# Mutating a helical minibinder against a Bacteroidota hydrolase

A tryptophan on a helix stood out among the glutamate-rich loops of this site on an alpha/beta hydrolase family protein from Bacteroidota. A 73-residue minibinder lay across the site with its first helix. All structures and binding outcomes here were computed, and none was measured.

Target: MQVIFIQGAGEGAYEWDQPLVQSLQQQLQAGISFHYPPMPQEEAPGYQLWKTAILQELEAGEAPLVLIGHSLGGSVLLKLLSEEKVQKKIRALFLVSVPFWGEAEWQSPEFMLKDDFAKRLPAIDPVFIYHAEDDEVVDFAHHQRYAASLPRAVVRTFRQGGHEMVAAAKTLSDDINQLR

Starting binder: QSLSADEAELRRLRERYRAAKLLLVLAKRDLFAAAASGDFSPADRAEYRRLYRNFERLRRRYYRVLRAYRRFF

Here is the predicted structure of the unmutated complex.
Amino acid sequence: MQVIFIQGAGEGAYEWDQPLVQSLQQQLQAGISFHYPPMPQEEAPGYQLWKTAILQELEAGEAPLVLIGHSLGGSVLLKLLSEEKVQKKIRALFLVSVPFWGEAEWQSPEFMLKDDFAKRLPAIDPVFIYHAEDDEVVDFAHHQRYAASLPRAVVRTFRQGGHEMVAAAKTLSDDINQLR
Amino acid sequence: QSLSADEAELRRLRERYRAAKLLLVLAKRDLFAAAASGDFSPADRAEYRRLYRNFERLRRRYYRVLRAYRRFF
């Protein structure tokens, strides 16, 4: 089982997510491999460019795969899984502080999901939705939009964690370790 | 007021500033694409200006707090 973590976007985002990544990696059980690839042009991301990079990582990965998307990384993962053929087995999907595009200031069309995206996803059980109440970047209400679209998803909310969700690393590692 | 509390505020402010910058970059790209195809609207321009003002406000606040923080090192 291999975990692949997809970063958020913005200048320095790969480094900004390192505290969560390192804490998670330290708490995963032996035998679970972990991969944190850098995404191209993180300061000015494009869906097609990130999709191509991620699909290459999925193809090279050791199935079954556990996918974690933080912020934009989660947006791109959901969109590509709903629109592309992925032959590798996806054991679980973790959506961490993920904006629902089309809501509030999150208006770029290239990252928006189709209305029926949930029907187009491959069978992934479980899907997790992680969000902190005090996230000042992606409003907490965004997690409700995902929960409404993915009624079988496991929702984990945190009173504190911010957008970074470093404090969630323990809960995240526990949820992954139980997938064996 | 403690350095730990100031550090936490700086980190939260940096996150907001970085997100505002990202949204502005994307909105600018979308606006230029719409202009090139003749599909842009006054609402698109107004949204871009709102994002620009929010970005500038956060950028000024971030660097002001950063300079104050650095004076203690």
């Amino acid at each position: 089982m291999q975990v692949i973590f997809i970063q958020g976007a913005g200048e320095g985002a790969y480094e900004w997510d390192q505290p969560l990544v390192q804490s998670l990696q330290q708490q995963l059980q032996a035998g679970i491999s972990f991969h944190y690839p850098p995404m191209p042009q993180e300061e000015a991301p494009g869906y097609q460019l990130w999709k191509t990079a991620i699909l290459q990582e999925l193809e090279a990965g050791e199935a079954p795969l556990v996918l974690i998307g933080h912020s934009l990384g989660g947006s791109v993962l959901l969109k590509l899984l709903s629109e592309e053929k992925v032959q590798k087995k996806i054991r679980a999907l973790f959506l961490v502080s993920v904006p629902f595009w089309g809501e509030a200031e999150w208006q770029s069309p290239e990252f928006m999901l189709k209305d029926d995206f949930a029907k187009r996803l491959p069978a992934i059980d479980p899907v997790f939705i992680y969000h902190a109440e005090d996230d000042e970047v992606v409003d907490f209400a965004h997690h409700q939009r995902y929960a409404a679209s993915l009624p079988r998803a496991v929702v984990r909310t945190f009173r504190q964690g911010g957008h970074e969700m470093v404090a969630a690393a323990k809960t995240l590692s526990d949820d992954i370790n139980q997938l064996r | 007021q403690s350095l730990s509390a100031d550090e936490a505020e700086l980190r939260r402010l940096r996150e907001r500033y970085r997100a505002a910058k990202l949204l502005l970059v994307l909105a600018k790209r979308d606006l230029f694409a719409a202009a090139a195809s003749g599909d842009f609207s006054p609402a698109d321009r107004a949204e871009y200006r709102r994002l620009y003002r929010n970005f500038e406000r956060l950028r000024r606040r971030y660097y002001r707090v950063l300079r104050a923080y650095r004076r203690f090192f």

Each step mutated the template, meaning the best design so far. Residues belong to the binder unless labelled as the target's.

## Step 1: R to Q at position 12, R to E at 14, L to A at 23, R to Y at 29

On helix 1, R12 grazed target E136, R14 touched target W16, and L23 lay against target W101, E105 and W106. R29 hydrogen-bonded to the target's A44 and P45 backbone and paired with its E110.

Predicted association was strongly disfavored relative to the template. No reliable pose emerged, perhaps because nonpolar packing and a salt bridge were removed together.

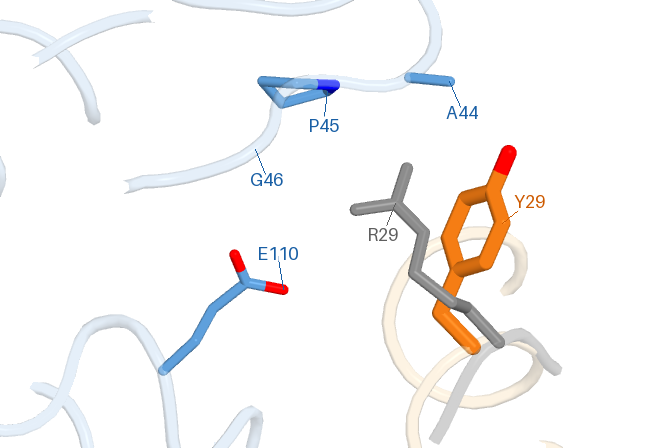
R to Y at position 29, overlaid on the earlier pose near target A44, P45 and E110, with the old side chain gray, the new orange and target residues blue. Dashes in these pictures mark polar contacts in a single prediction; only those that persist from model to model count as bonds in the text.

## Step 2: E to S at position 15, L to N at 58

E15 hydrogen-bonded to target W16 and the backbone of target E164, close to that residue's negative charge. L58, on helix 2, had no lasting contact.

The pair rendered the binder more potent in the prediction, and this design became the template. S15 hydrogen-bonded to target E164, while R11 lost its salt bridge there. Relief of charge repulsion was a plausible reason, though neither mutation was tested alone.

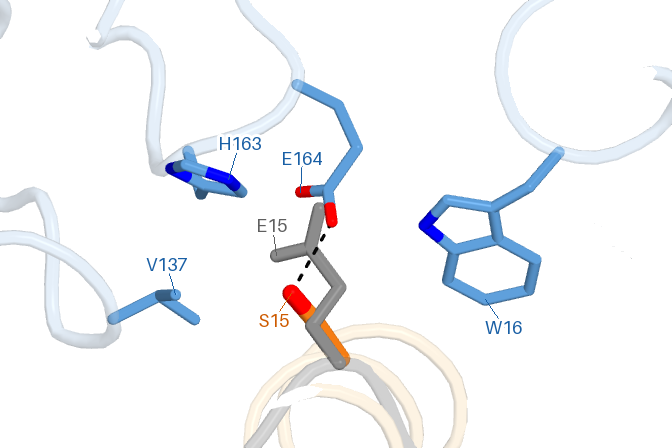
E to S at position 15, near target W16, H163 and E164.

## Step 3: R to F at position 18, L to N at 22, L to F at 23, R to I at 50

R18 hydrogen-bonded to the target's E11 backbone and touched its W16. L22 rested on target A9 and P45, L23 on target E105 and W106, and R50 grazed target E105.

Binding was expected to be much weaker. The new side chains all found contacts, but F18 could not donate the hydrogen bond and N22 put an amide on a nonpolar patch, both probable costs.

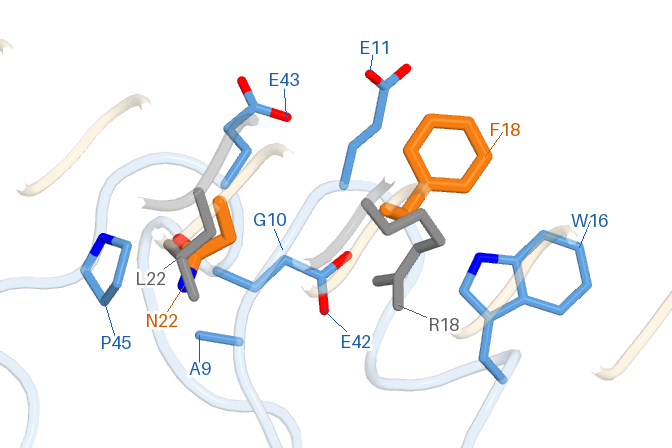
L to N at position 22 and R to F at 18, near target A9, E11, W16 and P45.

## Step 4: R to Y at position 14, R to V at 18, L to A at 23, E to A at 47

R14 and R18 touched target W16, L23 met target E105 and W106, and E47 brushed target E105 and Q107.

The set destabilized the modelled complex. Y14 took over R18's hydrogen bond to the target E11 backbone, but V18 reached only target G10 and A23 lost contact, suggesting that both were too short.

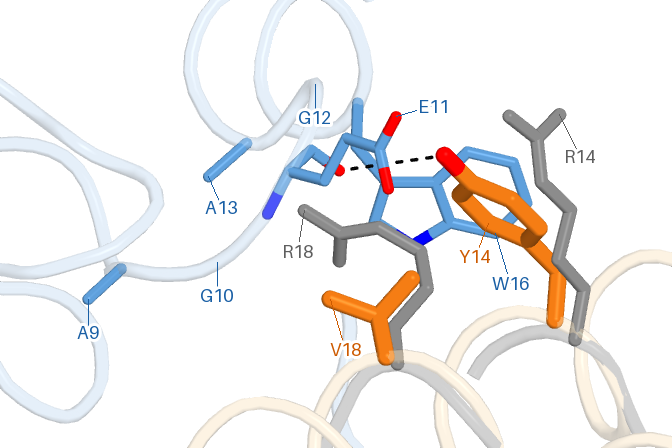
R to V at position 18 and R to Y at 14, near target G10, E11 and W16.

## Step 5: R to F at position 18, L to I at 22, V to R at 25, R to H at 50

R18 held the target E11 backbone, L22 and V25 covered target A9, A44 and P45, and R50 skimmed target E105.

This was likely a large setback for binding. R25 gained a hydrogen bond to the target E43 backbone, but position 18 lost its own. L26 also left target P45, possibly displaced by the branched I22.

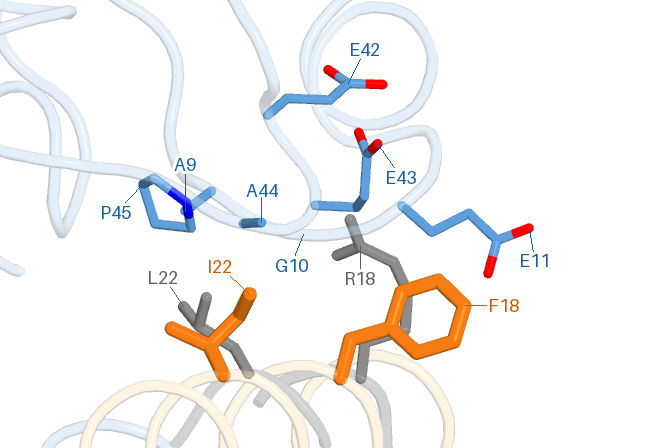
L to I at position 22 and R to F at 18, near target G10, E11, E43 and P45.

## Step 6: L to V at position 22, L to W at 23, L to F at 26, R to Q at 50

L26 nestled among target P45, W101, S108 and F111. L22 shared target P45, L23 met target W106, and R50 was peripheral.

Computed association was heavily disfavored, with no dependable pose. The larger rings may not have fitted spaces that suited leucine.

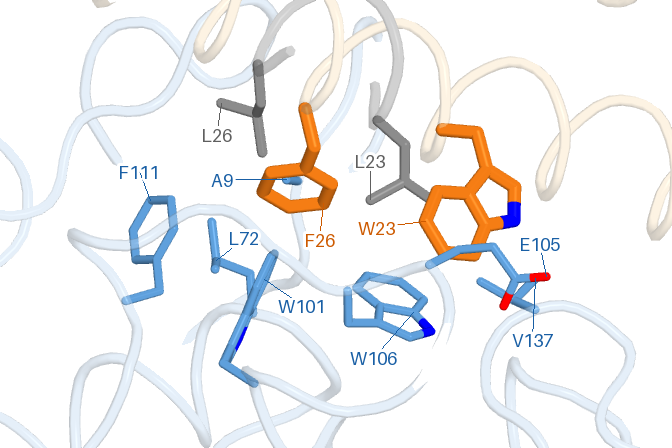
L to F at position 26 and L to W at 23, near target W101, W106 and F111.

## Step 7: R to E at position 14, R to K at 16

R14 leaned on target W16, and R16 on target E136.

The pair left predicted potency about the same, so the template stayed. E14 still touched the tryptophan, suggesting that this contact needed no positive charge. K16 added a salt bridge to target E136 without a net benefit.

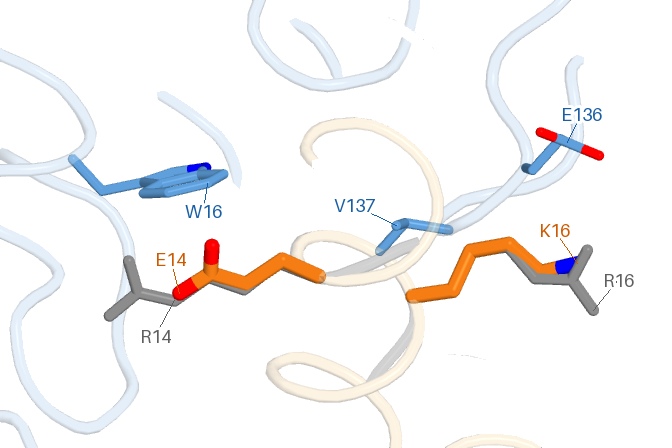
R to K at position 16 and R to E at 14, near target W16 and E136.

## Step 8: S to P at position 15, L to E at 23, L to M at 26, D to A at 30

S15 and D30 hydrogen-bonded to target E164 and S108 respectively, while the leucines met target W101, W106 and F111.

There was reason to expect far weaker binding, and the pose was uncertain. Proline may have distorted helix 1, and E23 may have repelled target E105.

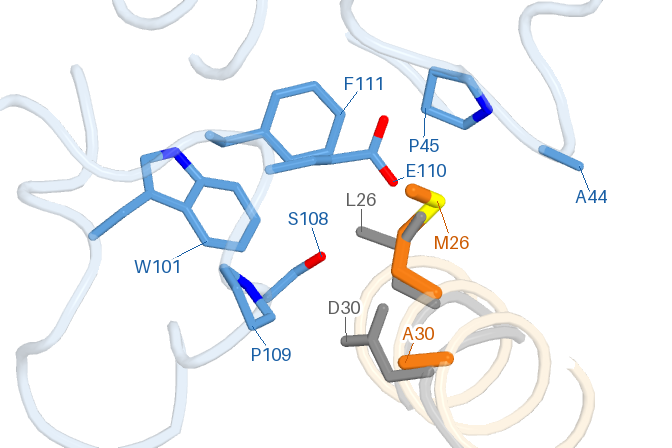
L to M at position 26 and D to A at 30, overlaid on the earlier pose near target W101, S108 and F111.

## Step 9: R to K at position 11, K to L at 21, R to H at 29, E to R at 47

K21 and R29 formed salt bridges with target E11 and E110 respectively. R11 and E47 made only glancing contacts.

The modelled complex was about as stable as before, and the set was not kept. Both bridges vanished, but helix 2 may have compensated: R61 paired with target E105, while L51 and N54 met target P109 and Q107.

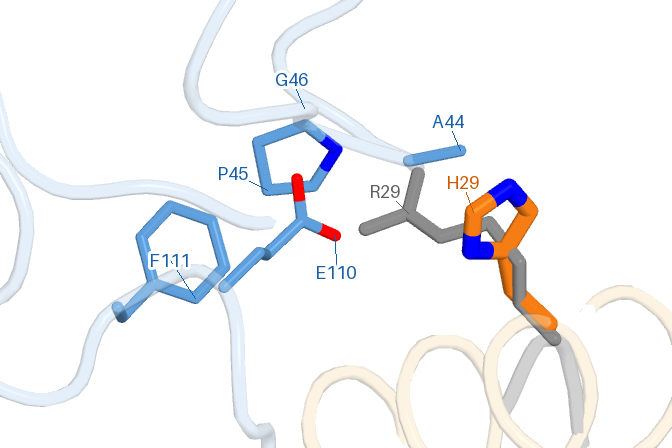
R to H at position 29, near target A44, P45 and E110.

## Step 10: R to E at position 14, Y to L at 52

R14 touched target W16, while Y52 lay off the interface.

The pair was likely a wash and was dropped. E14 again kept the tryptophan contact and L52 made none, consistent with tolerant positions.

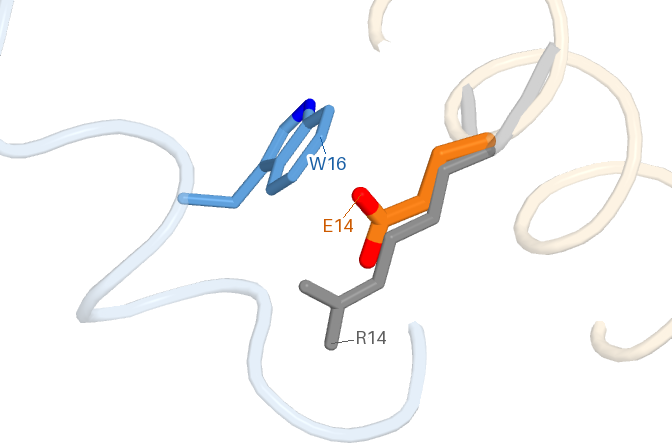
R to E at position 14, beside target W16.

## Step 11: R to F at position 11, L to V at 26

R11 grazed target W16, and L26 reached target P45, W101, S108 and F111.

For this binder, predicted association was disfavored. F11 made no lasting contact and V26 retained only target F111, so valine probably underfilled the space.

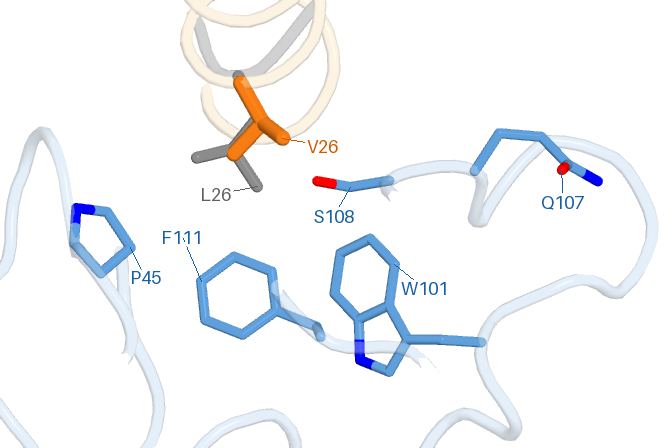
L to V at position 26, near target P45, W101 and F111.

## Step 12: L to F at position 23, E to K at 47

L23 lay against target E105 and W106, and E47 hardly reached the target.

The pair rendered the binder less potent in the model. F23 kept the same partners, K47 had none, L26 left target S108, and R61 paired with target E105. These contacts did not clearly explain the loss.

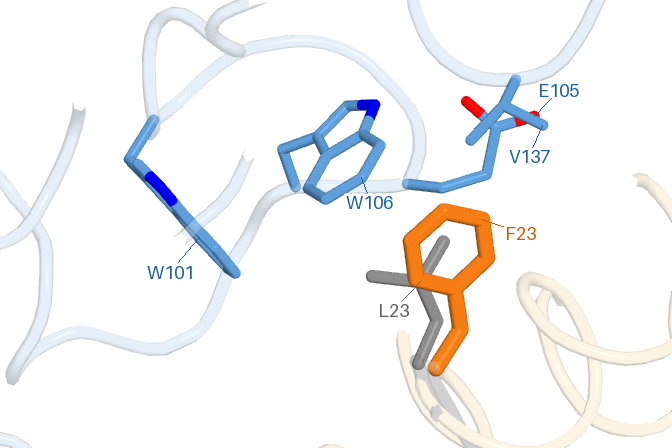
L to F at position 23, near target E105 and W106.

## Step 13: S to T at position 15, L to N at 51

S15 hydrogen-bonded to target E164, and L51 brushed target E105.

Binding was expected to weaken. Yet T15 kept that bond, added another to target W16 and touched target H163, while N51 made no contact. The cost may instead have come from both new residues being poor helix formers.

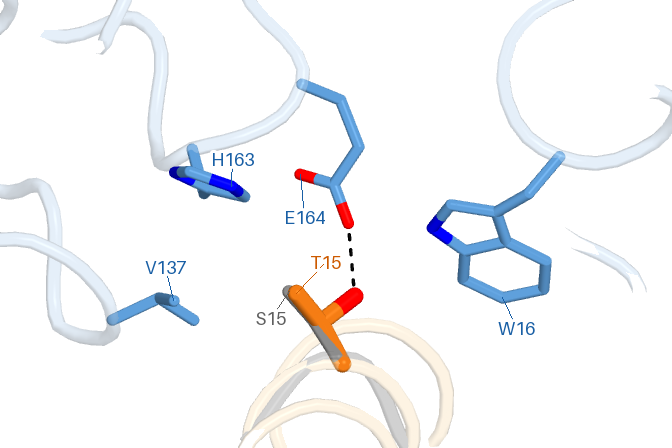
S to T at position 15, near target W16, H163 and E164.

## Step 14: K to Y at position 21, L to K at 23, R to T at 29, L to Y at 51

K21 and R29 paired with target E11 and E110, L23 met target W106, and L51 skimmed target E105.

The set was predicted to destabilize the complex greatly, leaving no trustworthy pose. Step 9 had tolerated losing both salt bridges, which cast suspicion on the charge at position 23 without isolating it.

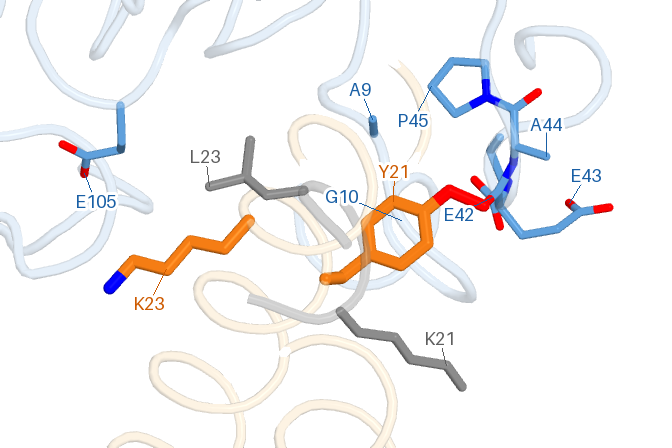
K to Y at position 21 and L to K at 23, near target E43, P45 and E105.

## Step 15: S to A at position 15, K to L at 21, L to E at 22, R to F at 29

S15, K21 and R29 engaged target E164, E11 and E110 respectively. L22 covered target A9 and P45.

This was a severe predicted setback, without a settled pose. Removing those polar partners while placing an acid on a nonpolar patch was probably too costly.

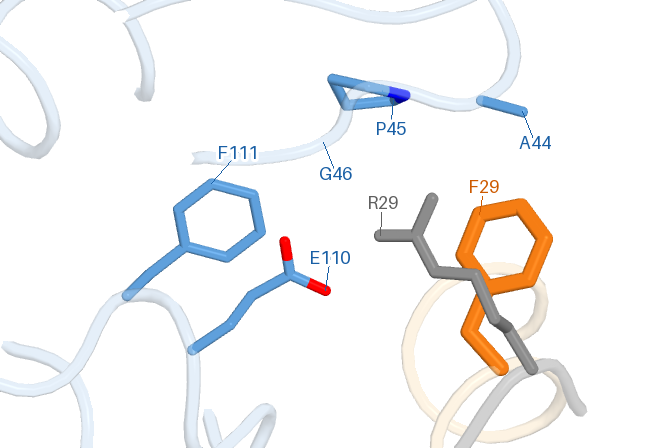
R to F at position 29, overlaid on the earlier pose near target P45 and E110.

## Step 16: S to E at position 15, L to I at 22

S15 bonded to target E164, and L22 sat on target A9 and P45.

Modelled association was strongly disfavored. E15 again brought like charges together, and with I22 present, L26 lost target P45 as in step 5. Either effect could have contributed.

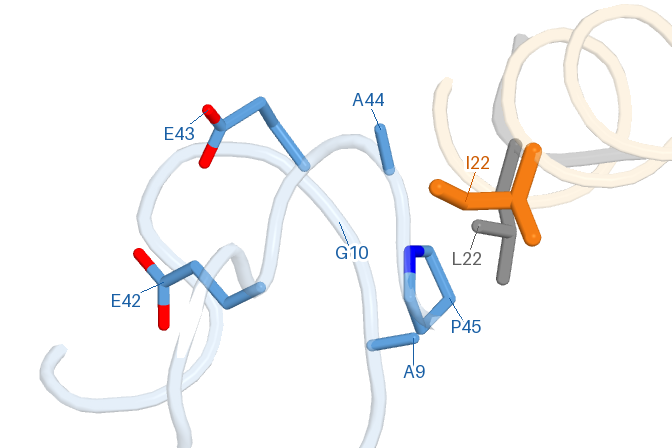
L to I at position 22, near target A9, G10, E43 and P45.

## Step 17: R to I at position 14, D to I at 30

R14 touched target W16. D30 hydrogen-bonded to target S108, near the like-charged target E110.

There was reason to expect weaker binding. I14 kept its contact and I30 met target S108 and P109, but the lost hydrogen bond may have outweighed any relief from repulsion.

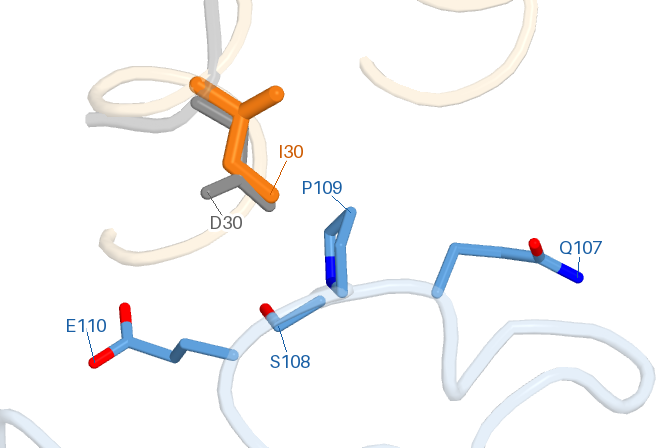
D to I at position 30, near target S108, P109 and E110.

## Step 18: S to P at position 2, R to K at 16, R to K at 29, V to A at 65

R16 touched target E136, and R29 held target E110 and the target's A44 and P45 backbone. S2, in a loop, and V65, on helix 2, lay off the interface.

The set stabilized the modelled complex, giving a new template. K16 paired with target E136, and K29 kept the bonds to target P45 and E110. L22 gained target G10, D30 gained target P109, and R50 hydrogen-bonded to target Q107. The binder may have seated more closely, but no single mutation could be credited, and K16 had brought no net gain in step 7.

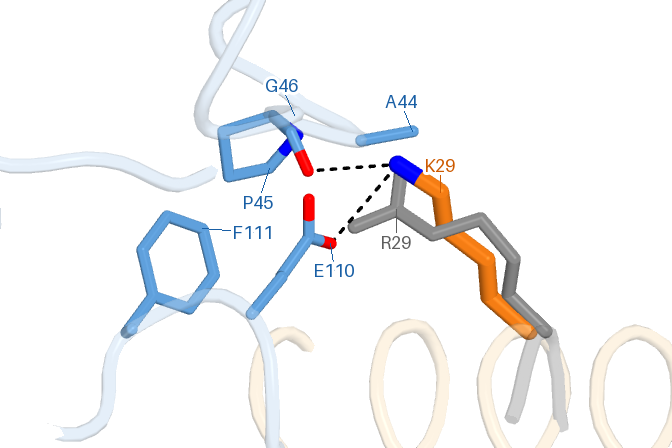
R to K at position 29, near target A44, P45 and E110.

## The resulting design and the target's preferences

The best predicted design came from step 18 and also carried the two mutations of step 2.

Final binder: QPLSADEAELRRLRSKYRAAKLLLVLAKKDLFAAAASGDFSPADRAEYRRLYRNFERNRRRYYRALRAYRRFF

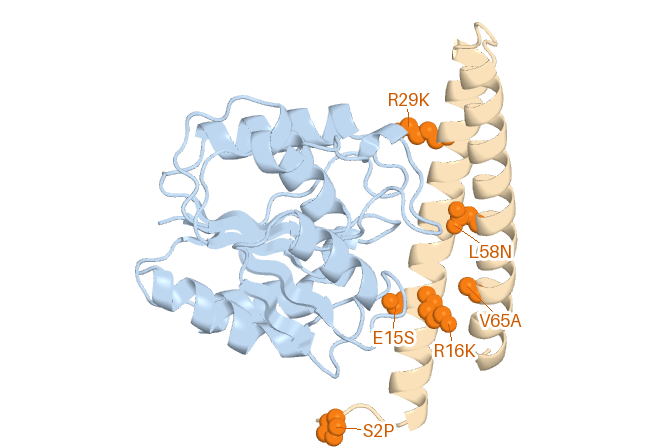
The final complex, with the target pale blue, the binder pale orange and side chains changed from the start as orange spheres.

The predictions favored leucines at positions 22, 23 and 26 against target A9, P45, W101, W106 and F111. Every variant that replaced one fared worse, whether with a smaller, β-branched, aromatic or polar residue, though always alongside other mutations.

Around that core, they favored hydrogen bonds from serine at 15, arginine at 18 and aspartate at 30, with lysines at 16 and 29 facing target glutamates. Position 14 appeared tolerant, and the salt bridges at 21 and 29 seemed dispensable when helix 2 gained contacts. The predictions argued against an acid beside target E164, and against assuming that extra contacts meant tighter binding.